Substitutions in an antibody Fv against a barstar domain protein

The target is a barstar (barnase inhibitor) domain-containing protein from Pseudomonadota. The site is mostly helical, with an adjoining loop, and mixes acidic, hydrophobic and basic side chains.

Target sequence: MNRFSVDGKALGDWAKFHDYFAGEFGFPGYYGRNMDAWNDCMSDYCYEHGIVSLRIDDAGALKERNPEIFAALVECSAFINWRATKEGGDPLIVLSYWA

Starting Fv: VH: QVQLVQSGAEVKKPGASVKVSCKASGYTSTYASINWVRQAPGQGLEWMGDINPDDGYTQYDKKFQGRVTMTRDTSISTAYMELSRLRSDDTAVYYCARKDYLGIFRSRKDVWGQGTTVTVSS VL: DIQMTQSPSFLSASVGDRVTITCRASQGIHYKLAWYQQKPEKAPKRLIYAADFLDSGVPSRFSGSGSGTEFTLTISSLQPEDFATYYCQQYSYGLSTFGQGTKLEIK

Folding the sequences together gives this model.
Amino acid sequence: MNRFSVDGKALGDWAKFHDYFAGEFGFPGYYGRNMDAWNDCMSDYCYEHGIVSLRIDDAGALKERNPEIFAALVECSAFINWRATKEGGDPLIVLSYWA
Amino acid sequence: QVQLVQSGAEVKKPGASVKVSCKASGYTSTYASINWVRQAPGQGLEWMGDINPDDGYTQYDKKFQGRVTMTRDTSISTAYMELSRLRSDDTAVYYCARKDYLGIFRSRKDVWGQGTTVTVSS
Amino acid sequence: DIQMTQSPSFLSASVGDRVTITCRASQGIHYKLAWYQQKPEKAPKRLIYAADFLDSGVPSRFSGSGSGTEFTLTISSLQPEDFATYYCQQYSYGLSTFGQGTKLEIK
Repeated sequence: MNRFSVDGKALGDWAKFHDYFAGEFGFPGYYGRNMDAWNDCMSDYCYEHGIVSLRIDDAGALKERNPEIFAALVECSAFINWRATKEGGDPLIVLSYWA
Repeated sequence: QVQLVQSGAEVKKPGASVKVSCKASGYTSTYASINWVRQAPGQGLEWMGDINPDDGYTQYDKKFQGRVTMTRDTSISTAYMELSRLRSDDTAVYYCARKDYLGIFRSRKDVWGQGTTVTVSS
Repeated sequence: DIQMTQSPSFLSASVGDRVTITCRASQGIHYKLAWYQQKPEKAPKRLIYAADFLDSGVPSRFSGSGSGTEFTLTISSLQPEDFATYYCQQYSYGLSTFGQGTKLEIK
């Protein structure tokens, strides 16, 4: 299991959100900086490196600052897991936060 | 409730440029990209590129690289597509489109503009 | 670049028929495939995304299947309003390509 943590304030705008994930997870240079591309790149990372555990510190601050980013992160992580398990595999992303 | 309203039809000469606007009205999620798709008469759909409305990041299909510029003005919720050095085979209907994200357990809804006819004739 | 090839290019069928349209990607795209319906002089309408998720308001006679490189759109019982052109679209990694289209004519 690959463990990551990020300060929720560091994800508070879309440019920072995409910079963090592209940098931390080594997304390819053609990363499209949208949530469809995020799902592809995060799924690829997990299939190559194993399950990702991501803790969001101060998630309440993120939720207050940009509720759309918080919702997108939660919903897209769940979609990746739902798709993976529908095909008979294991969940790929463990998202944890206090909000 | 989300609508995308595009600018009106254009007639241009070869070598000119055209700039098509796409204004969003109604409440929308901000993390979906604005896509530009064209369709020449009697032909199929052709993806041109997209723009992320939050940070202005763009991607273009290789066919249009160097001729297309996509921009946005967040203050008026409007995206733009400019195509330069027009040729007769750029005659097409140009659409803008975006996903209206409704959540993971409901289908995402796509929203299309009405299309803008661009005619390039000598 | 990912190429999308649809087959057939034309399809003629009767009301009530089961219709199948296929789309093949030149390389793996996982599930990043959408299906569109377009009627003359109208903007396209998305029917299916993520290979098999039906868009809101789309009749249940439409279904999608496939993953990787081979994908199928099925209409289980063809209706007169289903006369249209159908496109697949791949959207892997933030880039996109449409298939060339399949024109469905009702006999």

Binder residues carry H: or L: for the heavy or light chain, and target residues have no prefix. Numbering runs sequentially along each chain. All structures and binding outcomes here are computed, and none has been measured. Each variant is built on and compared with the template, meaning the best design so far.

The first substitution is H:D55N in CDR-H2, where the aspartate forms a salt bridge with R33 in the target's loop. After H:D55N, the predicted affinity is lower. The variant cannot be placed reliably on the target. Asparagine keeps roughly the same shape without the charge, so losing the attraction to R33 is the likely cost.

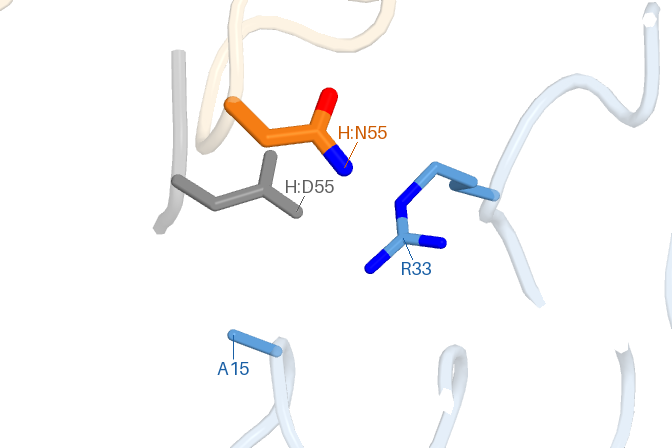
H:D55N near target A15 and R33, with the old side chain gray, the new one orange and target residues blue. Each close-up shows one of several predicted models, with close polar atoms joined by dashes; only those that persist from model to model count as bonds in the text.

H:Y57R/L:D52F replaces a CDR-H2 tyrosine lying against G32 and R33, and a CDR-L2 aspartate salt-bridged to R83 and K86. Predicted affinity after this pair is greatly reduced, and the binding mode is uncertain. An arginine beside R33 may be repelled, and phenylalanine cannot pair with basic residues, but the two effects cannot be separated.

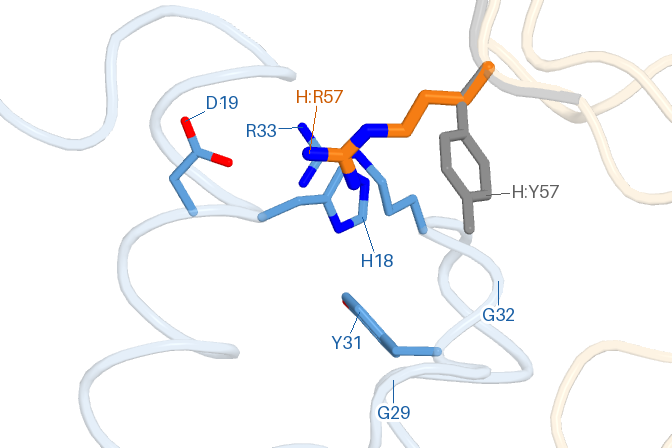
H:Y57R near target Y31, G32 and R33, with the variant laid onto the earlier design's pose.

L:G94E changes a CDR-L3 glycine that only grazes N34 and A37. With it, modelled binding appears sharply diminished, and no dependable pose emerges. There may be too little room for a side chain here, particularly an acidic one near the target's own aspartates.

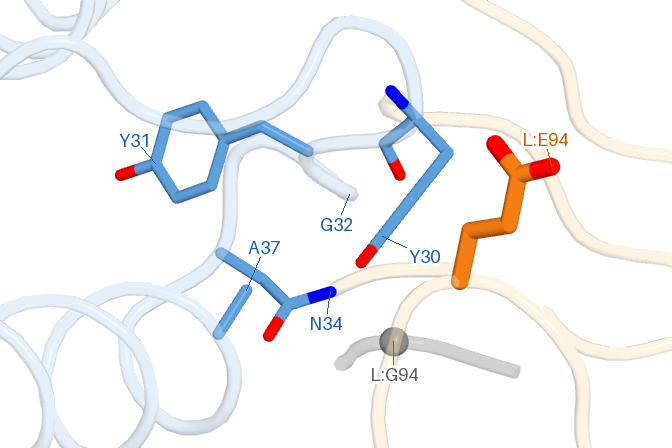
L:G94E with target residues including N34 and A37.

Next door is L:Y93T. The tyrosine rests against Y30, D40, C41 and D44, and hydrogen-bonds to D44 and, through its backbone, to D40. This variant is predicted to bind more loosely. Its contacts are uncertain, but threonine is probably too short to cover the surface that the aromatic ring spans.

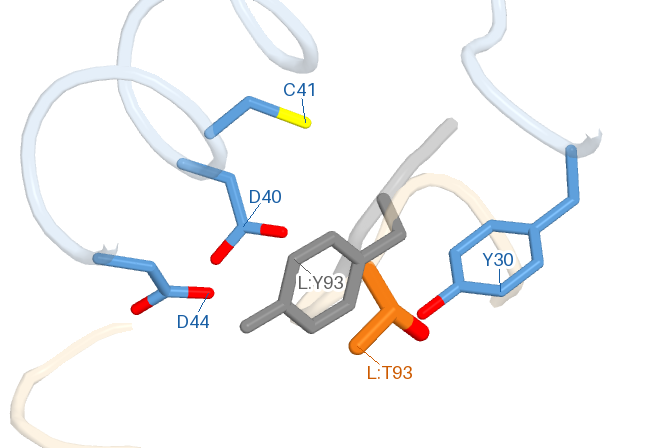
L:Y93T with target Y30, D40, C41 and D44.

L:K32I replaces a CDR-L1 lysine that lies along D40, forms a salt bridge with it and hydrogen-bonds to the D36 backbone. Computed binding trails that of the template. Isoleucine still touches D40 but makes neither polar interaction. That loss seems to outweigh the gains elsewhere, where H:L102 meets F79, and L:H30 bonds to D44 and touches Y47.

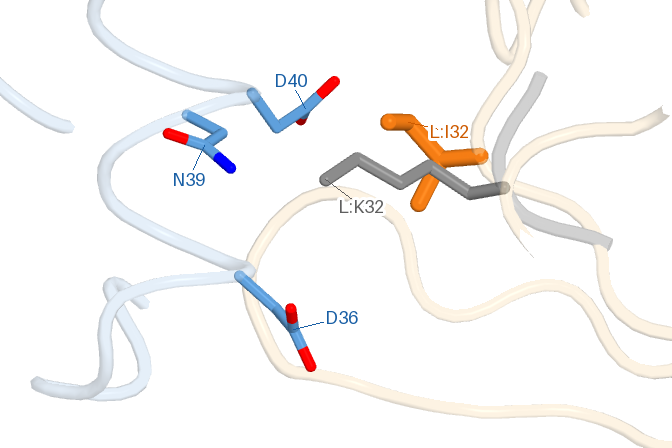
L:K32I with target D36, N39 and D40.

H:Y57L changes the tyrosine over G32 and R33 on its own. The predicted verdict is unfavorable, with no trustworthy pose to inspect. A flat ring may lie against this glycine-containing stretch better than leucine does, which would also fit the earlier arginine variant.

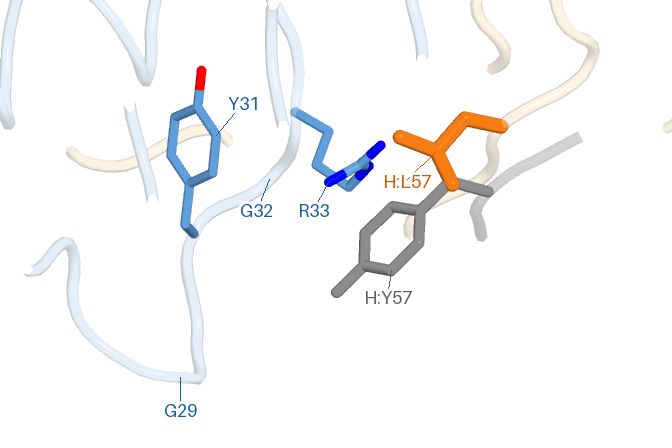
H:Y57L with target G29, Y31, G32 and R33.

L:H30L replaces a CDR-L1 histidine in marginal contact with D44. After this substitution, the expected affinity is much lower, and the model settles on no convincing complex. So light a contact does not explain so large a drop, though leucine would be unable to hydrogen-bond to the nearby carboxylate.

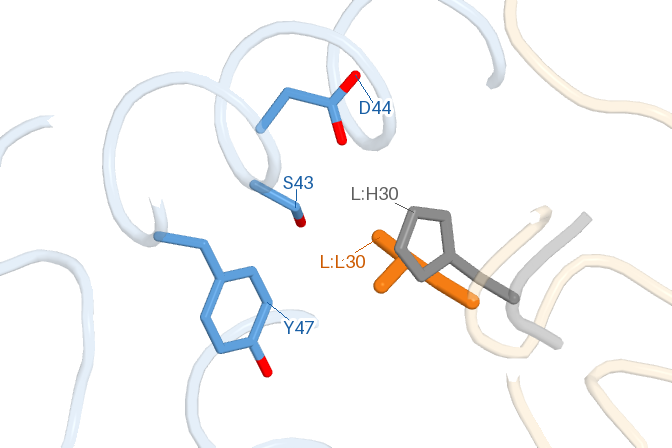
L:H30L with target S43, D44 and Y47.

H:T28N/H:I104H alters a CDR-H1 threonine with no stable target contact and a CDR-H3 isoleucine that sits against A78 and F79. Computed affinity after the pair is reduced. Neither new residue holds a contact, although H:R106 now reaches E75. Lost hydrophobic packing at H:104 is a plausible cause, but neither substitution is tested alone.

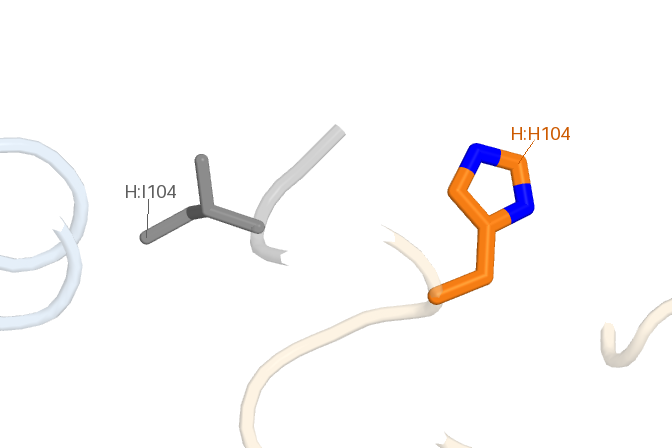
H:I104H, with the old binder laid onto the new pose and no target residue close enough to draw.

L:A50Y replaces a CDR-L2 alanine that touches F79 and hydrogen-bonds to R83 through its backbone. With tyrosine there, predicted binding appears greatly diminished. No reliable geometry is available, but a large ring probably crowds a spot where a methyl group already reaches the target.

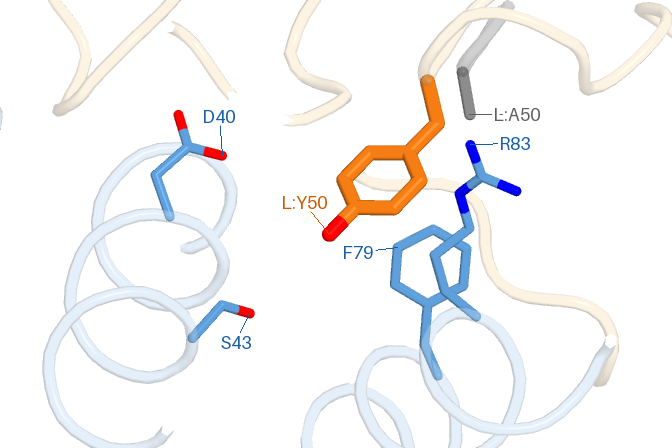
L:A50Y with target D40, S43, F79 and R83.

H:N52E changes a CDR-H2 asparagine that hydrogen-bonds to the R33 backbone. This variant is expected to bind far more loosely, and its placement is unresolved. Glutamate is longer and cannot donate a hydrogen bond as the amide can, so it may fit poorly against the loop despite the nearby arginine. The starting design is still the template.

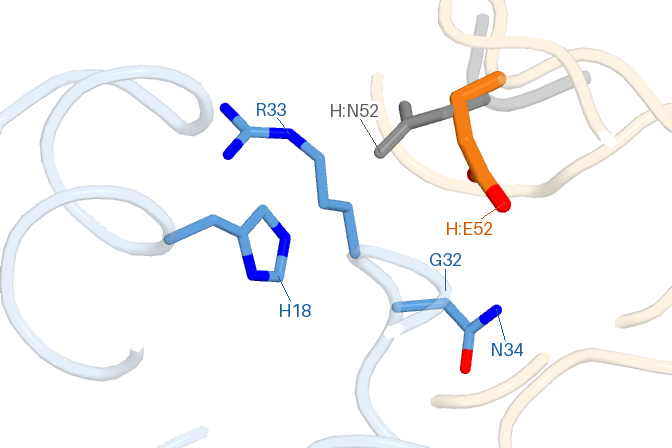
H:N52E with target H18, G32, R33 and N34.

H:S107D/L:K32Q changes a CDR-H3 serine with no lasting target contact, along with the lysine that engages D40 and the D36 backbone. Predicted binding surpasses that of the template, and both substitutions are carried forward. Glutamine keeps the D36 backbone bond and the packing against D40, and trades the salt bridge for a hydrogen bond. Nearby, L:H30 now touches D40 and bonds to D44, and L:S92 bonds to D40. This polar network may explain the gain, but H:D107 could contribute indirectly even without a stable contact.

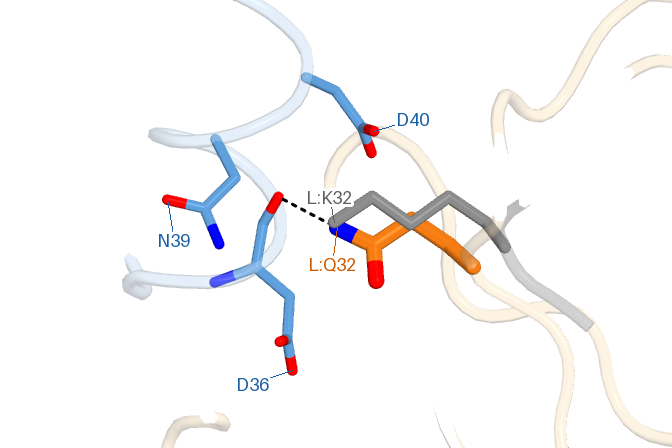
L:K32Q with target D36, N39 and D40.

L:Y31W replaces a CDR-L1 tyrosine that leans on F79 and R83. The computed verdict is favorable, and this variant becomes the template. Tryptophan keeps those contacts and adds N39 and I80, suggesting that its larger ring system fills the space between the target's helices more completely.

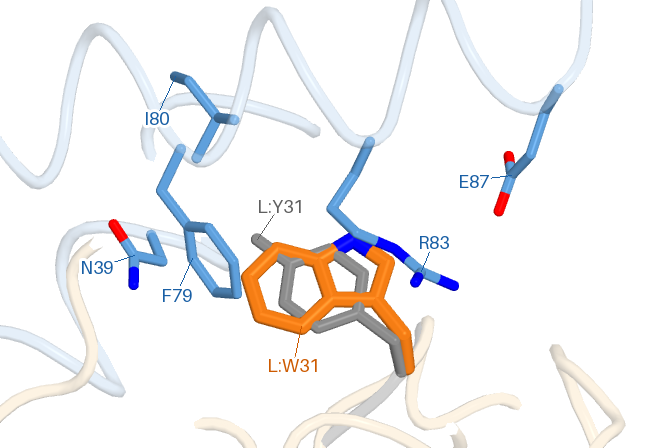
L:Y31W with target N39, F79, I80, R83 and E87.

L:Q32H replaces the glutamine that lies against D40 and bonds to both it and the D36 backbone. After L:Q32H, the predicted affinity is much lower, so glutamine stays. Histidine retains the D40 interactions but loses the backbone bond, while L:H30 slips off D40 and L:W31 off I80. Isoleucine also lacks the D36 bond, whereas lysine and glutamine make it, so this position seems to need a flexible donor with enough reach.

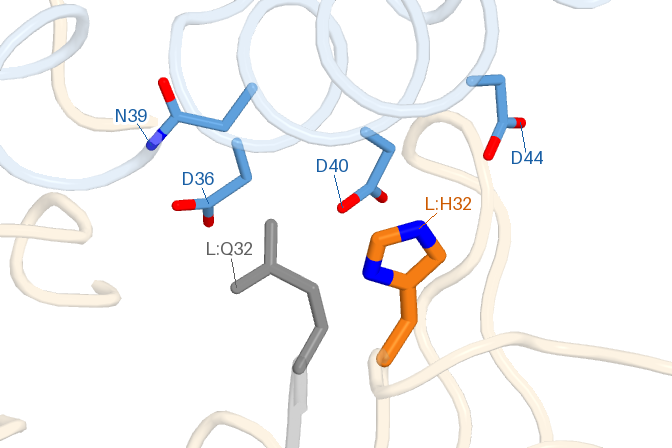
L:Q32H with target D36, N39, D40 and D44.

L:D55S changes a CDR-L2 aspartate that has no consistent contact with the target. The variant is predicted to bind more tightly and becomes the template. Serine makes no consistent contact either, but the heavy chain's contacts shift. H:L102 gains A71 and H:I104 gains E75, while H:N52 loses its R33 backbone bond, H:Y101 leaves M35, and H:D54 comes close to the like-charged E68. These mixed changes do not clearly explain the gain. Removing a negative charge may ease long-range repulsion from an acidic target.

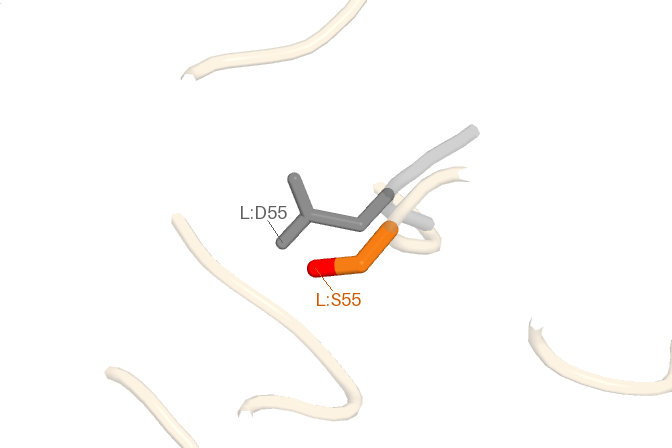
L:D55S, with no target residue close enough to draw.

L:F53Y adds a hydroxyl to a CDR-L2 phenylalanine resting on F79. Modelled binding trails that of the template. The tyrosine has no stable target contact, perhaps because its hydroxyl is poorly accommodated beside this hydrophobic patch. H:D54 is no longer close to E68, but any relief from that is apparently too small to compensate.

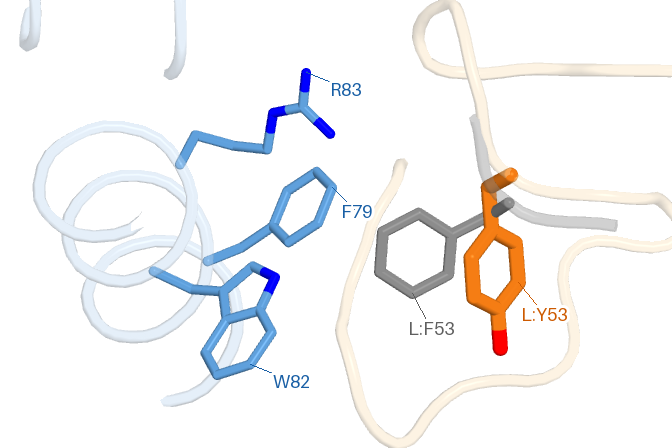
L:F53Y with target F79, W82 and R83.

The best design overall is H:S107D/L:Y31W/L:K32Q/L:D55S. It is predicted to bind far better than the starting Fv, and its interface is modelled with confidence.

Final Fv: VH: QVQLVQSGAEVKKPGASVKVSCKASGYTSTYASINWVRQAPGQGLEWMGDINPDDGYTQYDKKFQGRVTMTRDTSISTAYMELSRLRSDDTAVYYCARKDYLGIFRDRKDVWGQGTTVTVSS VL: DIQMTQSPSFLSASVGDRVTITCRASQGIHWQLAWYQQKPEKAPKRLIYAADFLSSGVPSRFSGSGSGTEFTLTISSLQPEDFATYYCQQYSYGLSTFGQGTKLEIK

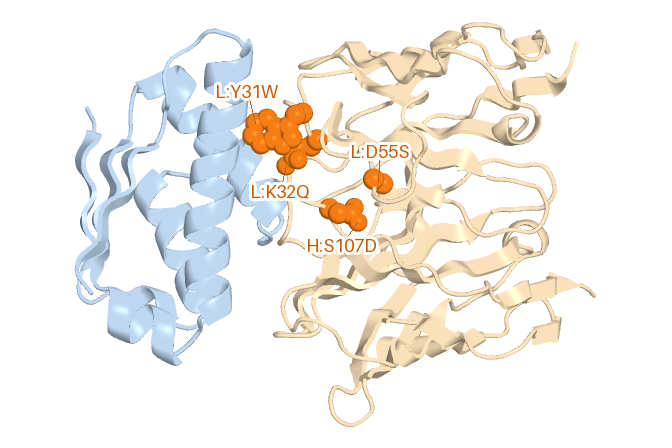
The final complex, with the target pale blue, the binder pale orange and side chains that differ from the start as orange spheres.

Along the acidic helix carrying D36, D40 and D44, the predictions favor well-placed hydrogen bond donors: histidine at L:30, glutamine at L:32 and tyrosine at L:93. H:K99 and H:R108 pair with D36 in the final model, though neither is varied. Around F79 they favor hydrophobic packing from tryptophan at L:31, phenylalanine at L:53, a small residue at L:50 and probably isoleucine at H:104, joined by H:F105. At the edge of that patch, L:D52 complements R83 and K86.

On the loop side, around G32 and R33, the predictions favor tyrosine at H:57, aspartate at H:55 and asparagine at H:52, although the last two lose their starting contacts in the final model. Outside the direct contacts, they prefer serine to aspartate at L:55. They argue against bulk at L:50, glutamate at L:94 or H:52, aliphatic residues at L:30 or L:32, histidine at L:32, a short side chain at L:93 and a hydroxyl on the L:53 ring.